# A nanobody on a strand-and-helix face of a Listeria protein

The surface covered by this binder joins an exposed strand of the target to a neighbouring helix. Much of it is apolar, with methionine, alanine and phenylalanine side chains along the strand, but lysines at its edge add positive charge. The target is a PEP-utilising enzyme C-terminal domain-containing protein from *Listeria booriae*, and the binder is a nanobody. Structures and outcomes alike are computed predictions; nothing here was measured.

Target sequence: MRSFEGLLDVAQNLTAAYKLNKEREDLVSKVGSKIKEAAACGKDRIHLCGDLQTRVIDMNLTPELANEGFKMMAFVDSIEISWAKK

Starting nanobody sequence: QVQLQESGGGLVQAGGSLTLSCAVSGLTFSRYHMGWFRQAPGKEREFVAAIYALDDDTYYTDSVKGRFTISRDNAKNTVFLQMNSLKPEDTAVYYCAAPYWLGIISVTGKGADYYWGQGTQVTVSS

Here is the predicted structure of the unmutated complex.
Amino acid sequence: MRSFEGLLDVAQNLTAAYKLNKEREDLVSKVGSKIKEAAACGKDRIHLCGDLQTRVIDMNLTPELANEGFKMMAFVDSIEISWAKK
Amino acid sequence: QVQLQESGGGLVQAGGSLTLSCAVSGLTFSRYHMGWFRQAPGKEREFVAAIYALDDDTYYTDSVKGRFTISRDNAKNTVFLQMNSLKPEDTAVYYCAAPYWLGIISVTGKGADYYWGQGTQVTVSS
Repeated sequence: MRSFEGLLDVAQNLTAAYKLNKEREDLVSKVGSKIKEAAACGKDRIHLCGDLQTRVIDMNLTPELANEGFKMMAFVDSIEISWAKK
Repeated sequence: QVQLQESGGGLVQAGGSLTLSCAVSGLTFSRYHMGWFRQAPGKEREFVAAIYALDDDTYYTDSVKGRFTISRDNAKNTVFLQMNSLKPEDTAVYYCAAPYWLGIISVTGKGADYYWGQGTQVTVSS
């Protein structure tokens, strides 16, 4: 069985990686849309609560947002994402 | 492995000044937001100040705005807290903190989210 040895684990891992990448892309799009919607209304920050708060941390979005210049502060029940000018 | 070591605490009269320092090792310092917290006797640890990585922007709790200044020196892996116009209410153990996650810092003082220093005592006499 050399040609199929370990293939089940490889196939399962590749499928899981695809699903995680897709989930992450969907999260990036959702957060990006919330930022754009708030900015279009003249705001300079948003607050993410609940599931979005948890997923932003779990999917490790905060370094990428910070590298673009967004500032993030965690409060008790929310994450504030700010693009306010100094 | 990660170590934060505070220094510069002491006894000072009300209206006086102190500078706290925190030497950081075991992480890529320039990538981490940094913060100061304090804990007075019988009270919960509370947020004091934060300084962001990259742009060095700052955030302060209301009670210290205009009196305290947080700063950092990435070449020395050191964060500072300049404390001016000290009041007896500022008496506390001051802790340097680095969040576990890059790109965010929290105003909550929960230990599971931070690397902590050992603390340095600041006592302000009236």

Residues are numbered sequentially along each chain, not by an antibody scheme. In the starting model, the binder's second binding loop (CDR2) lies near target Lys71 and Lys86. Asp55 and Asp57 both form salt bridges with Lys71, Tyr52 packs against it, and Tyr59 packs on Met73. The third loop (CDR3) covers the rest. Ile104 packs among Ile57, Thr62, Met72, Met73, Ala74 and Ile79 of the target, while Ile105 and Val107 form backbone hydrogen bonds with target Ala74.

## 1. Leu54 to Lys with Asp57 to Thr

This candidate carried two CDR2 substitutions, Leu54 to Lys and Asp57 to Thr, and was a far poorer predicted binder than the start. Leu54 had made only light contact with target Ala66 and Asn67, whereas Asp57 packed on Lys71 and Lys86 and formed a salt bridge with Lys71. No reliable placement was predicted for the new pair. Together they add a positive charge and remove a negative one near target lysines, a plausible reason for the drop, though the two effects cannot be separated. The start remained the running best.

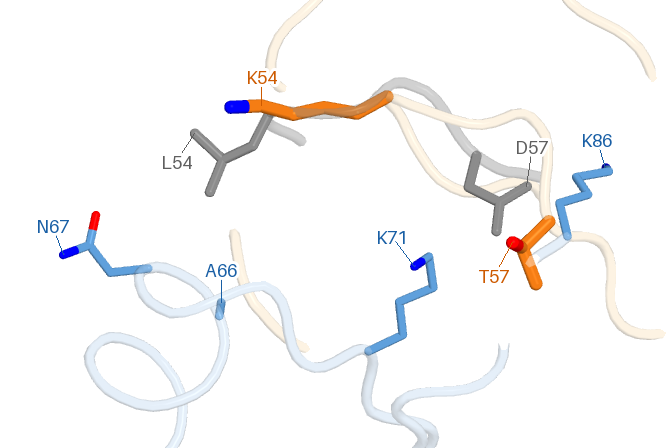
Close-up of Leu54 to Lys and Asp57 to Thr, with the old side chains gray, the new ones orange, and target residues Ala66, Asn67, Lys71 and Lys86 blue. Here and below, any dashes link polar atoms that lie close in one sampled model; the text counts only contacts that most of the models share.

## 2. Tyr52 to Phe with Asp55 to Glu

Tyr52 to Phe and Asp55 to Glu, both in CDR2, gave a poorer predicted binder than the start. Tyr52 had packed on target Lys71, and Asp55 had formed a salt bridge with the same lysine. Glutamate keeps the negative charge but is longer, so charge alone may not satisfy this position. The model was too uncertain to show what replaced the old contacts, and this candidate alone cannot assign the loss to either substitution. The start was kept.

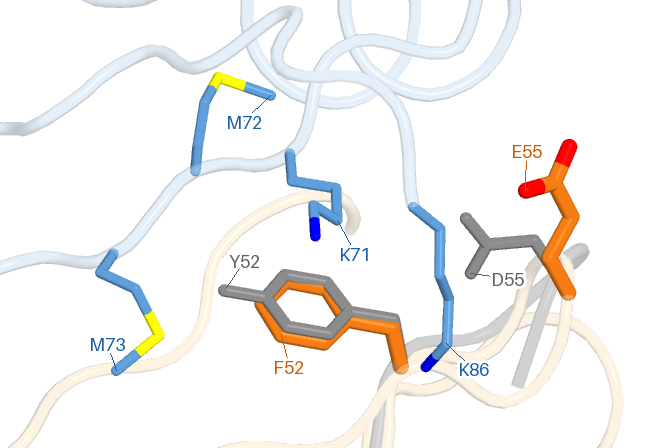
Close-up of Tyr52 to Phe and Asp55 to Glu, with target residues Lys71, Met72, Met73 and Lys86 drawn.

## 3. Leu102 to Asp with Gly103 to Leu

Two neighbours in CDR3 changed here, Leu102 to Asp and Gly103 to Leu, and the candidate was a far poorer predicted binder. Leu102 had packed on target Pro63, and its backbone had hydrogen-bonded to Thr62. Gly103 had lain lightly against Thr62, Pro63, Ala66 and Met72. A charged side chain is probably a poor partner for Pro63, and leucine adds bulk where there had been no side chain. Neither factor can be weighed separately, and the predicted complex was not dependable enough to read. The start still led.

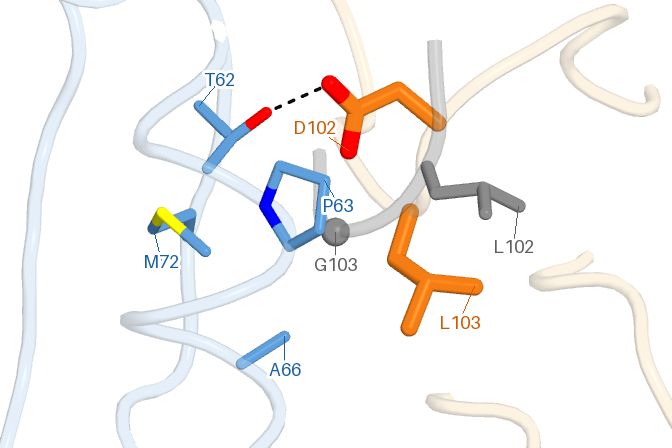
Close-up of Leu102 to Asp and Gly103 to Leu, with target residues Thr62, Pro63, Ala66 and Met72 drawn.

## 4. Val107 to Thr

With Val107 to Thr in CDR3, the candidate was a poorer predicted binder than the start. Valine had packed on target Met73 and Phe75, while its backbone paired with the backbone of Ala74. Threonine is similar in size but more polar, which likely suits those two apolar side chains less well. Its own contacts could not be established with confidence. The substitution was not carried forward.

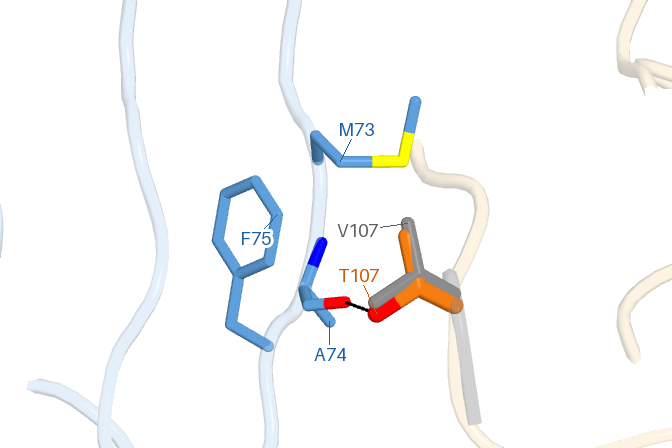
Close-up of Val107 to Thr, with target residues Met73, Ala74 and Phe75 drawn.

## 5. Leu54 to Tyr with Gly103 to Phe

Leu54 to Tyr in CDR2 and Gly103 to Phe in CDR3 together made a far poorer predicted binder. Both original residues had touched the target only lightly: Leu54 at Ala66 and Asn67, Gly103 at Thr62, Pro63, Ala66 and Met72. Two large aromatic side chains may simply have been too bulky for these close approaches. Without a trustworthy pose, that remains an inference about the pair. The start stayed in place.

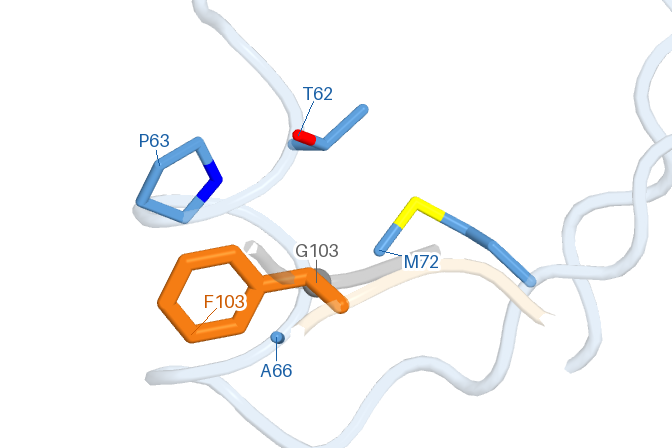
Close-up of Gly103 to Phe, with target residues Thr62, Pro63, Ala66 and Met72 drawn.

## 6. Asp57 to Tyr

Asp57 to Tyr, a single CDR2 substitution, produced a poorer predicted binder than the start. The aspartate had packed on target Lys71 and Lys86 and held a salt bridge with Lys71. Tyrosine offers a large aromatic surface but normally no negative charge, so losing the ionic partner is a reasonable explanation. How the tyrosine would sit was left unresolved by the prediction. The start continued as the running best.

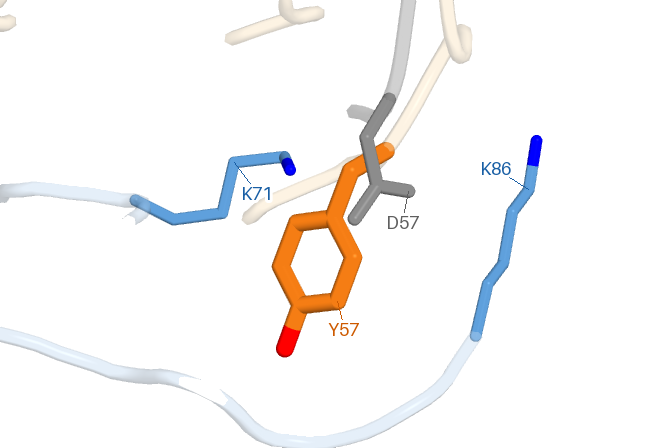
Close-up of Asp57 to Tyr, with target residues Lys71 and Lys86 drawn.

## 7. Tyr52 to Phe

Tyr52 to Phe, now on its own, gave a better predicted binder than the start and became the running best. In CDR2, Tyr52 had packed on target Lys71; Phe52 kept that contact and also packed on Met73. Val107 lost its packing on Met73 in the same model. Removing the hydroxyl makes the ring less polar, which probably suits the methionine. The result also clarifies the earlier pairing with Asp55 to Glu: once Phe52 was present, the glutamate was predicted to be harmful.

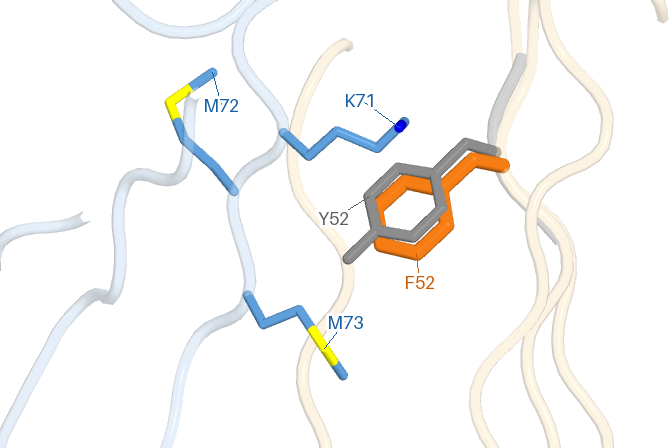
Close-up of Tyr52 to Phe, with target residues Lys71, Met72 and Met73 drawn.

## 8. Ile104 to Tyr

Ile104 to Tyr, in CDR3, made a poorer predicted binder than the running best with Phe52. Isoleucine had packed on target Ile57, Thr62, Met72, Met73, Ala74 and Ile79; tyrosine kept four of these contacts but lost Met73 and Ile79. Elsewhere, Phe52 gained packing on Met72, while Trp101 lost Ile57 and Leu102 lost Pro63. The larger, more polar side chain seems less suited to this mostly apolar patch. The Phe52 design was retained.

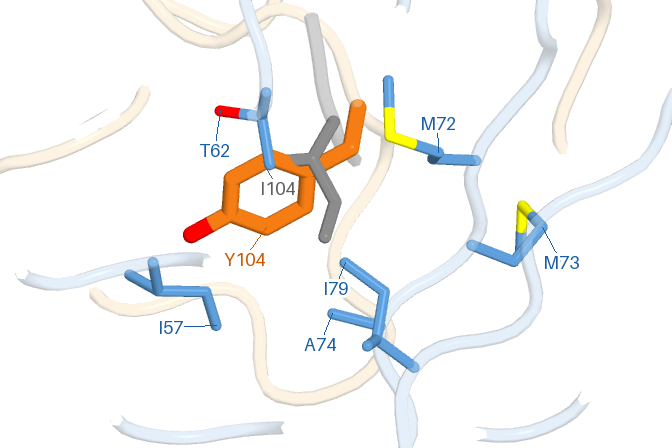
Close-up of Ile104 to Tyr, with target residues Ile57, Thr62, Met72, Met73, Ala74 and Ile79 drawn.

## 9. Ile104 to Pro with Val107 to Thr

This CDR3 pair, Ile104 to Pro and Val107 to Thr, was a far poorer predicted binder than the running best. Ile104 had its broad apolar contacts with the target, and Val107 packed on Phe75 while pairing through its backbone with Ala74. Threonine at 107 had already been unfavourable alone in the starting design, so it may have contributed here, but the share due to proline is unknown. The new interface could not be modelled with confidence. Neither substitution was kept.

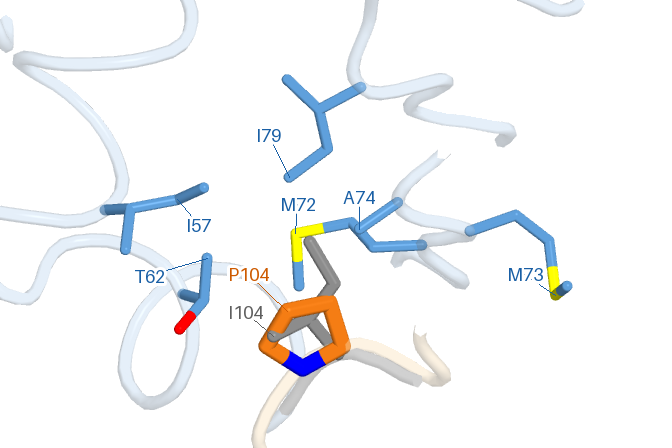
Close-up of Ile104 to Pro, with target residues Ile57, Thr62, Met72, Met73, Ala74 and Ile79 drawn.

## 10. Gly103 to Tyr

Gly103 to Tyr in CDR3 yielded a poorer predicted binder, despite adding contacts. Where glycine had only brushed the target, tyrosine packed on Thr62, Pro63 and Ala66. In exchange, Leu102 lost both its packing on Pro63 and its backbone hydrogen bond to Thr62, and Phe52 lost Met73. The bulky ring appears to gain its contacts at its neighbours' expense. Glycine stayed in the running best.

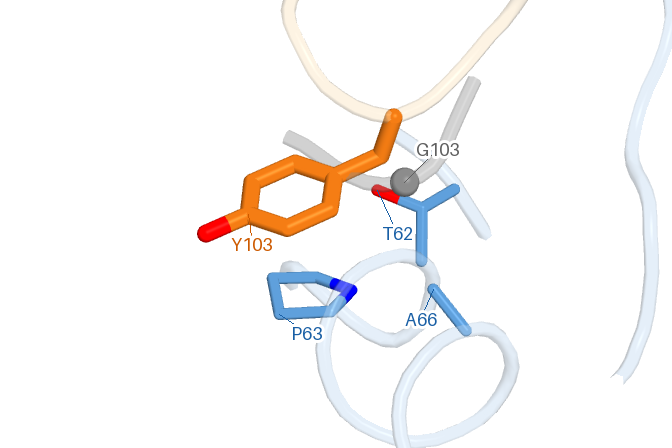
Close-up of Gly103 to Tyr, with target residues Thr62, Pro63 and Ala66 drawn.

## 11. Gly103 to Val

Gly103 to Val was a far poorer predicted binder than the running best. The glycine lay close to target Thr62, Pro63, Ala66 and Met72 without substantial packing. Valine is apolar, as is much of this surface, so polarity is an unlikely culprit; its added bulk beside the backbone may be. The contacts cannot test this, because no dependable pose emerged. The running best did not change.

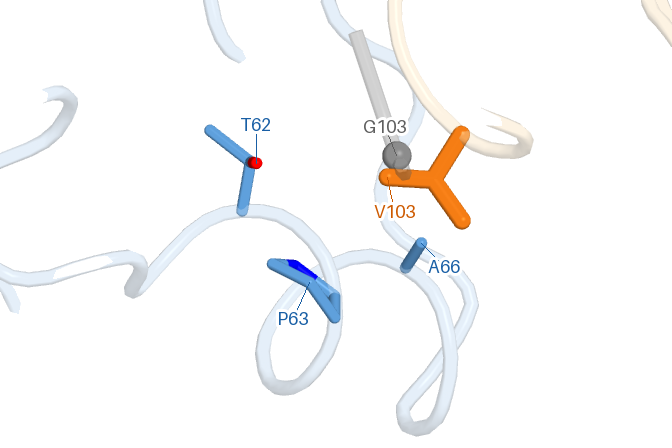
Close-up of Gly103 to Val, with target residues Thr62, Pro63 and Ala66 drawn.

## 12. Tyr59 to Met

Tyr59 to Met, in CDR2, gave a poorer predicted binder. Tyrosine had packed on target Met73, and methionine did too, so the listed contacts do not explain the decline. One possibility is that the flexible methionine is a weaker substitute for the aromatic ring. Tyr59 was retained.

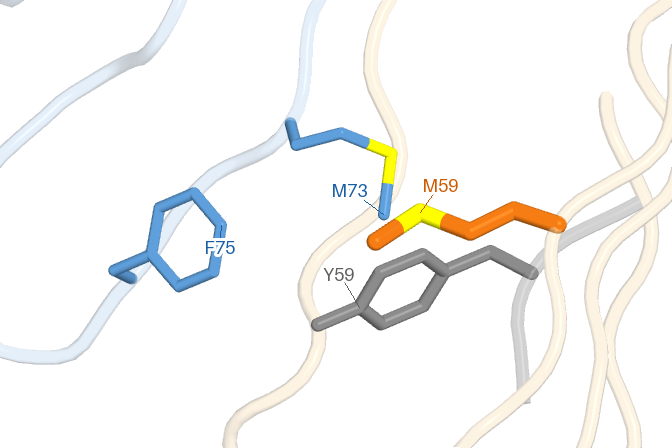
Close-up of Tyr59 to Met, with target residues Met73 and Phe75 drawn.

## 13. Gly103 to Ala

Gly103 to Ala made a far poorer predicted binder, although it adds just one methyl group. The original glycine sat lightly against target Thr62, Pro63, Ala66 and Met72. Bulk alone is not a full explanation, since the much larger tyrosine had fared less badly; glycine's unusual backbone freedom may matter as well. The alanine version had no confidently predicted contacts to settle the question. Glycine was kept.

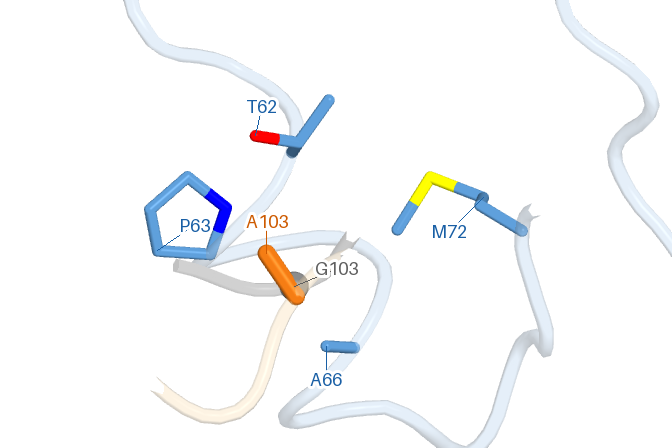
Close-up of Gly103 to Ala, with target residues Thr62, Pro63, Ala66 and Met72 drawn.

## 14. Asp55 to Ala

Asp55 to Ala, in CDR2, was a far poorer predicted binder than the running best. The aspartate's salt bridge with target Lys71 disappeared, as expected for a small, neutral replacement. The backbone of Ala55 gained a hydrogen bond to Lys86, and Leu54 packed on Gly69, but Trp101 lost Ile57. Those gains evidently did not compensate in the prediction, and the lost charge pair is the likeliest reason. Asp55 remained.

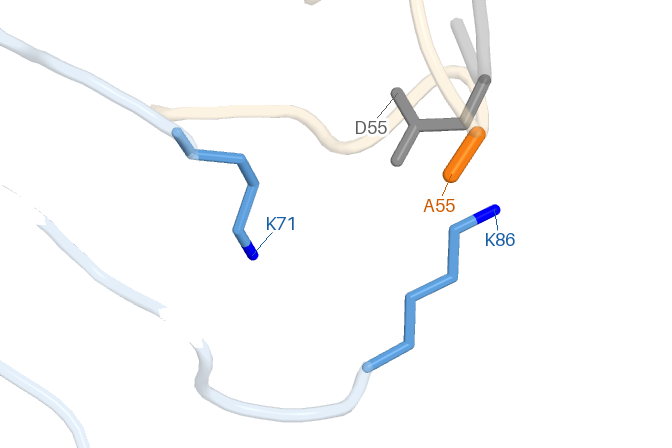
Close-up of Asp55 to Ala, with target residues Lys71 and Lys86 drawn.

## 15. Val107 to Pro

Val107 to Pro in CDR3 resulted in a far poorer predicted binder. Valine had packed on target Phe75 and paired with Ala74, backbone to backbone. Proline has a constrained backbone with less capacity for hydrogen bonding, so it could plausibly disturb that pairing. The uncertain model shows neither its loss nor its survival. Valine was left in place.

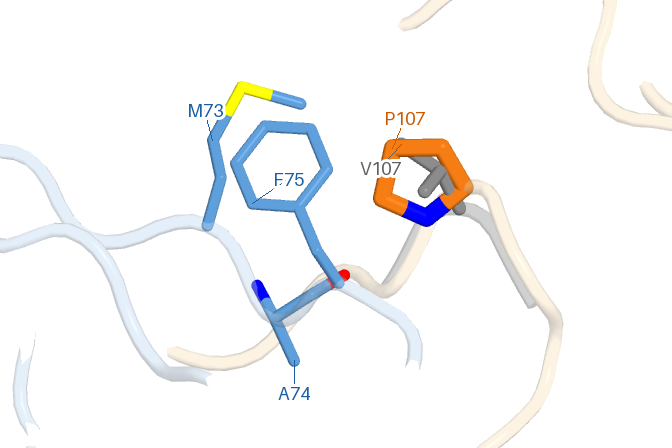
Close-up of Val107 to Pro, with the variant laid onto the earlier design's pose and target residues Met73, Ala74 and Phe75 drawn.

## 16. Leu54 to Ile with Asp57 to Glu

Leu54 to Ile and Asp57 to Glu, two conservative changes in CDR2, nevertheless made a far poorer predicted binder. Leu54 had lightly touched target Ala66, while Asp57 packed on Lys71 and formed a salt bridge with it. Glutamate retains the charge, so its extra length may be unfavourable, but the isoleucine could also be responsible. No credible set of new contacts was available to decide. The running best stood.

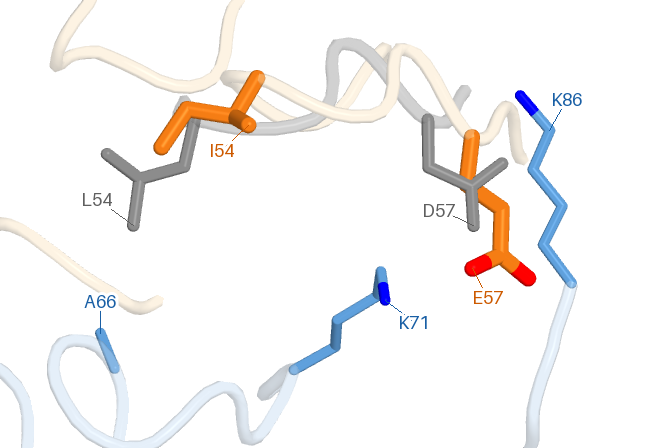
Close-up of Leu54 to Ile and Asp57 to Glu, with target residues Ala66, Lys71 and Lys86 drawn.

## 17. Leu102 to Gly with Ile104 to Pro

Leu102 to Gly and Ile104 to Pro, both in CDR3, gave a better predicted binder and replaced the running best. Gly102 kept the backbone hydrogen bond to target Thr62 but gave up packing on Pro63. Pro104 still packed on Met72, Met73, Ala74 and Ile79, losing Ile57 and Thr62. Asp56 gained a backbone hydrogen bond to Lys86 and Tyr59 gained Phe75, while Asp57 lost its packing on Lys71 and Trp101 lost Ile57. Proline's compact apolar side chain plausibly suits the strand, but the improvement belongs to the pair.

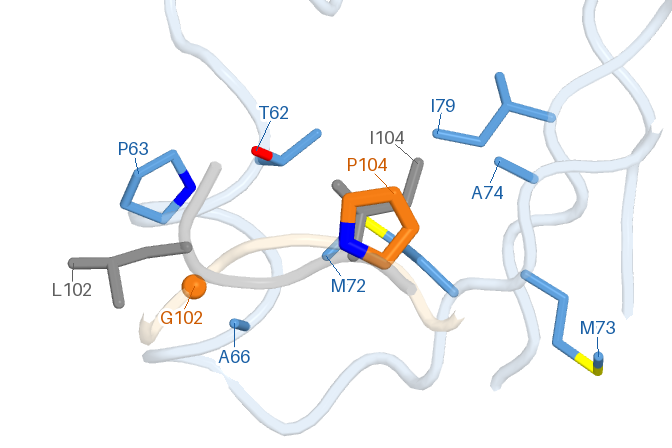
Close-up of Leu102 to Gly and Ile104 to Pro, with target residues Thr62, Pro63, Ala66, Met72, Met73, Ala74 and Ile79 drawn.

## 18. Asp57 to Gly with Trp101 to Phe

Asp57 to Gly in CDR2 and Trp101 to Phe in CDR3 together gave a far poorer predicted binder than the new running best. Asp57 had held its salt bridge with target Lys71 and packed on Lys86; Trp101 had packed on Asn67. Glycine removes the charge, and phenylalanine offers a smaller aromatic surface. Either loss could matter, and the poorly defined complex does not distinguish them. Both original residues stayed.

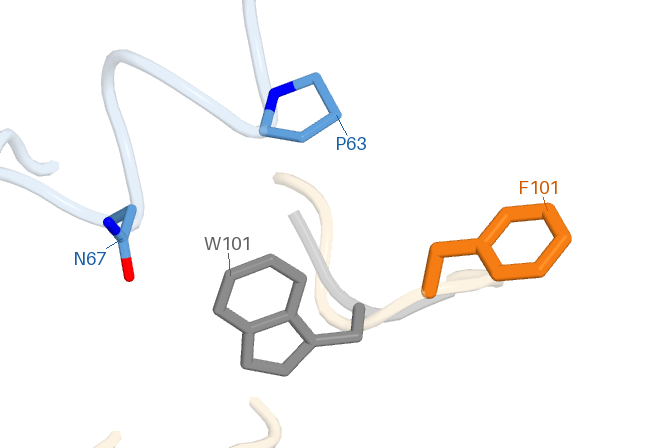
Close-up of Trp101 to Phe, with the variant laid onto the earlier design's pose and target residues Pro63 and Asn67 drawn.

## The overall best design

The best design was the one from candidate 17, carrying Tyr52 to Phe, Leu102 to Gly and Ile104 to Pro. It was a far better predicted binder than the start, although its modelled interface is only moderately confident.

Final nanobody sequence: QVQLQESGGGLVQAGGSLTLSCAVSGLTFSRYHMGWFRQAPGKEREFVAAIFALDDDTYYTDSVKGRFTISRDNAKNTVFLQMNSLKPEDTAVYYCAAPYWGGPISVTGKGADYYWGQGTQVTVSS

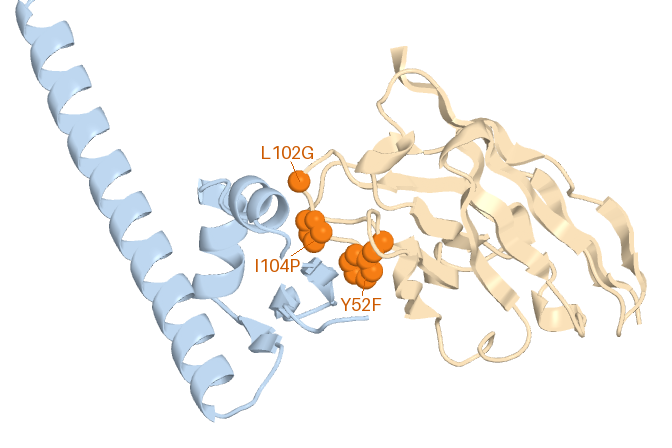
The whole final complex, with the target pale blue, the binder pale orange, and the side chains that differ from the start shown as orange spheres.

## What this target wants from a binder

The predictions favor a negatively charged CDR2 edge facing target Lys71 and Lys86. Aspartate is preferred at 55: alanine was far poorer, and glutamate was unfavourable alongside Phe52. At 57, aspartate also outperformed every alternative, but only tyrosine was tested alone. Beside these acids, phenylalanine at 52 and tyrosine at 59 supply aromatic surface for Met73.

In CDR3, the predictions favor glycine at 103. Every replacement there was unfavourable, including alanine and tyrosine alone, so extra contact at this point is no guarantee of improvement. Valine is favored at 107, where it combines an apolar side chain with backbone pairing to Ala74; threonine and proline were both poorer.

Gly102 and Pro104 are best treated as a unit, since their benefit was never divided. Pro104 keeps apolar contact with the strand, whereas tyrosine at that position was unfavourable. Ile105 also packs on Met73 and pairs through its backbone with Met72 and Ala74, but it was never varied. Trp101 and Leu54 are less certain, because they changed only alongside other residues. On present predictions, the things to avoid are losing the acids near the lysines, adding side chains at 103, and disturbing the apolar, backbone-paired stretch along the strand.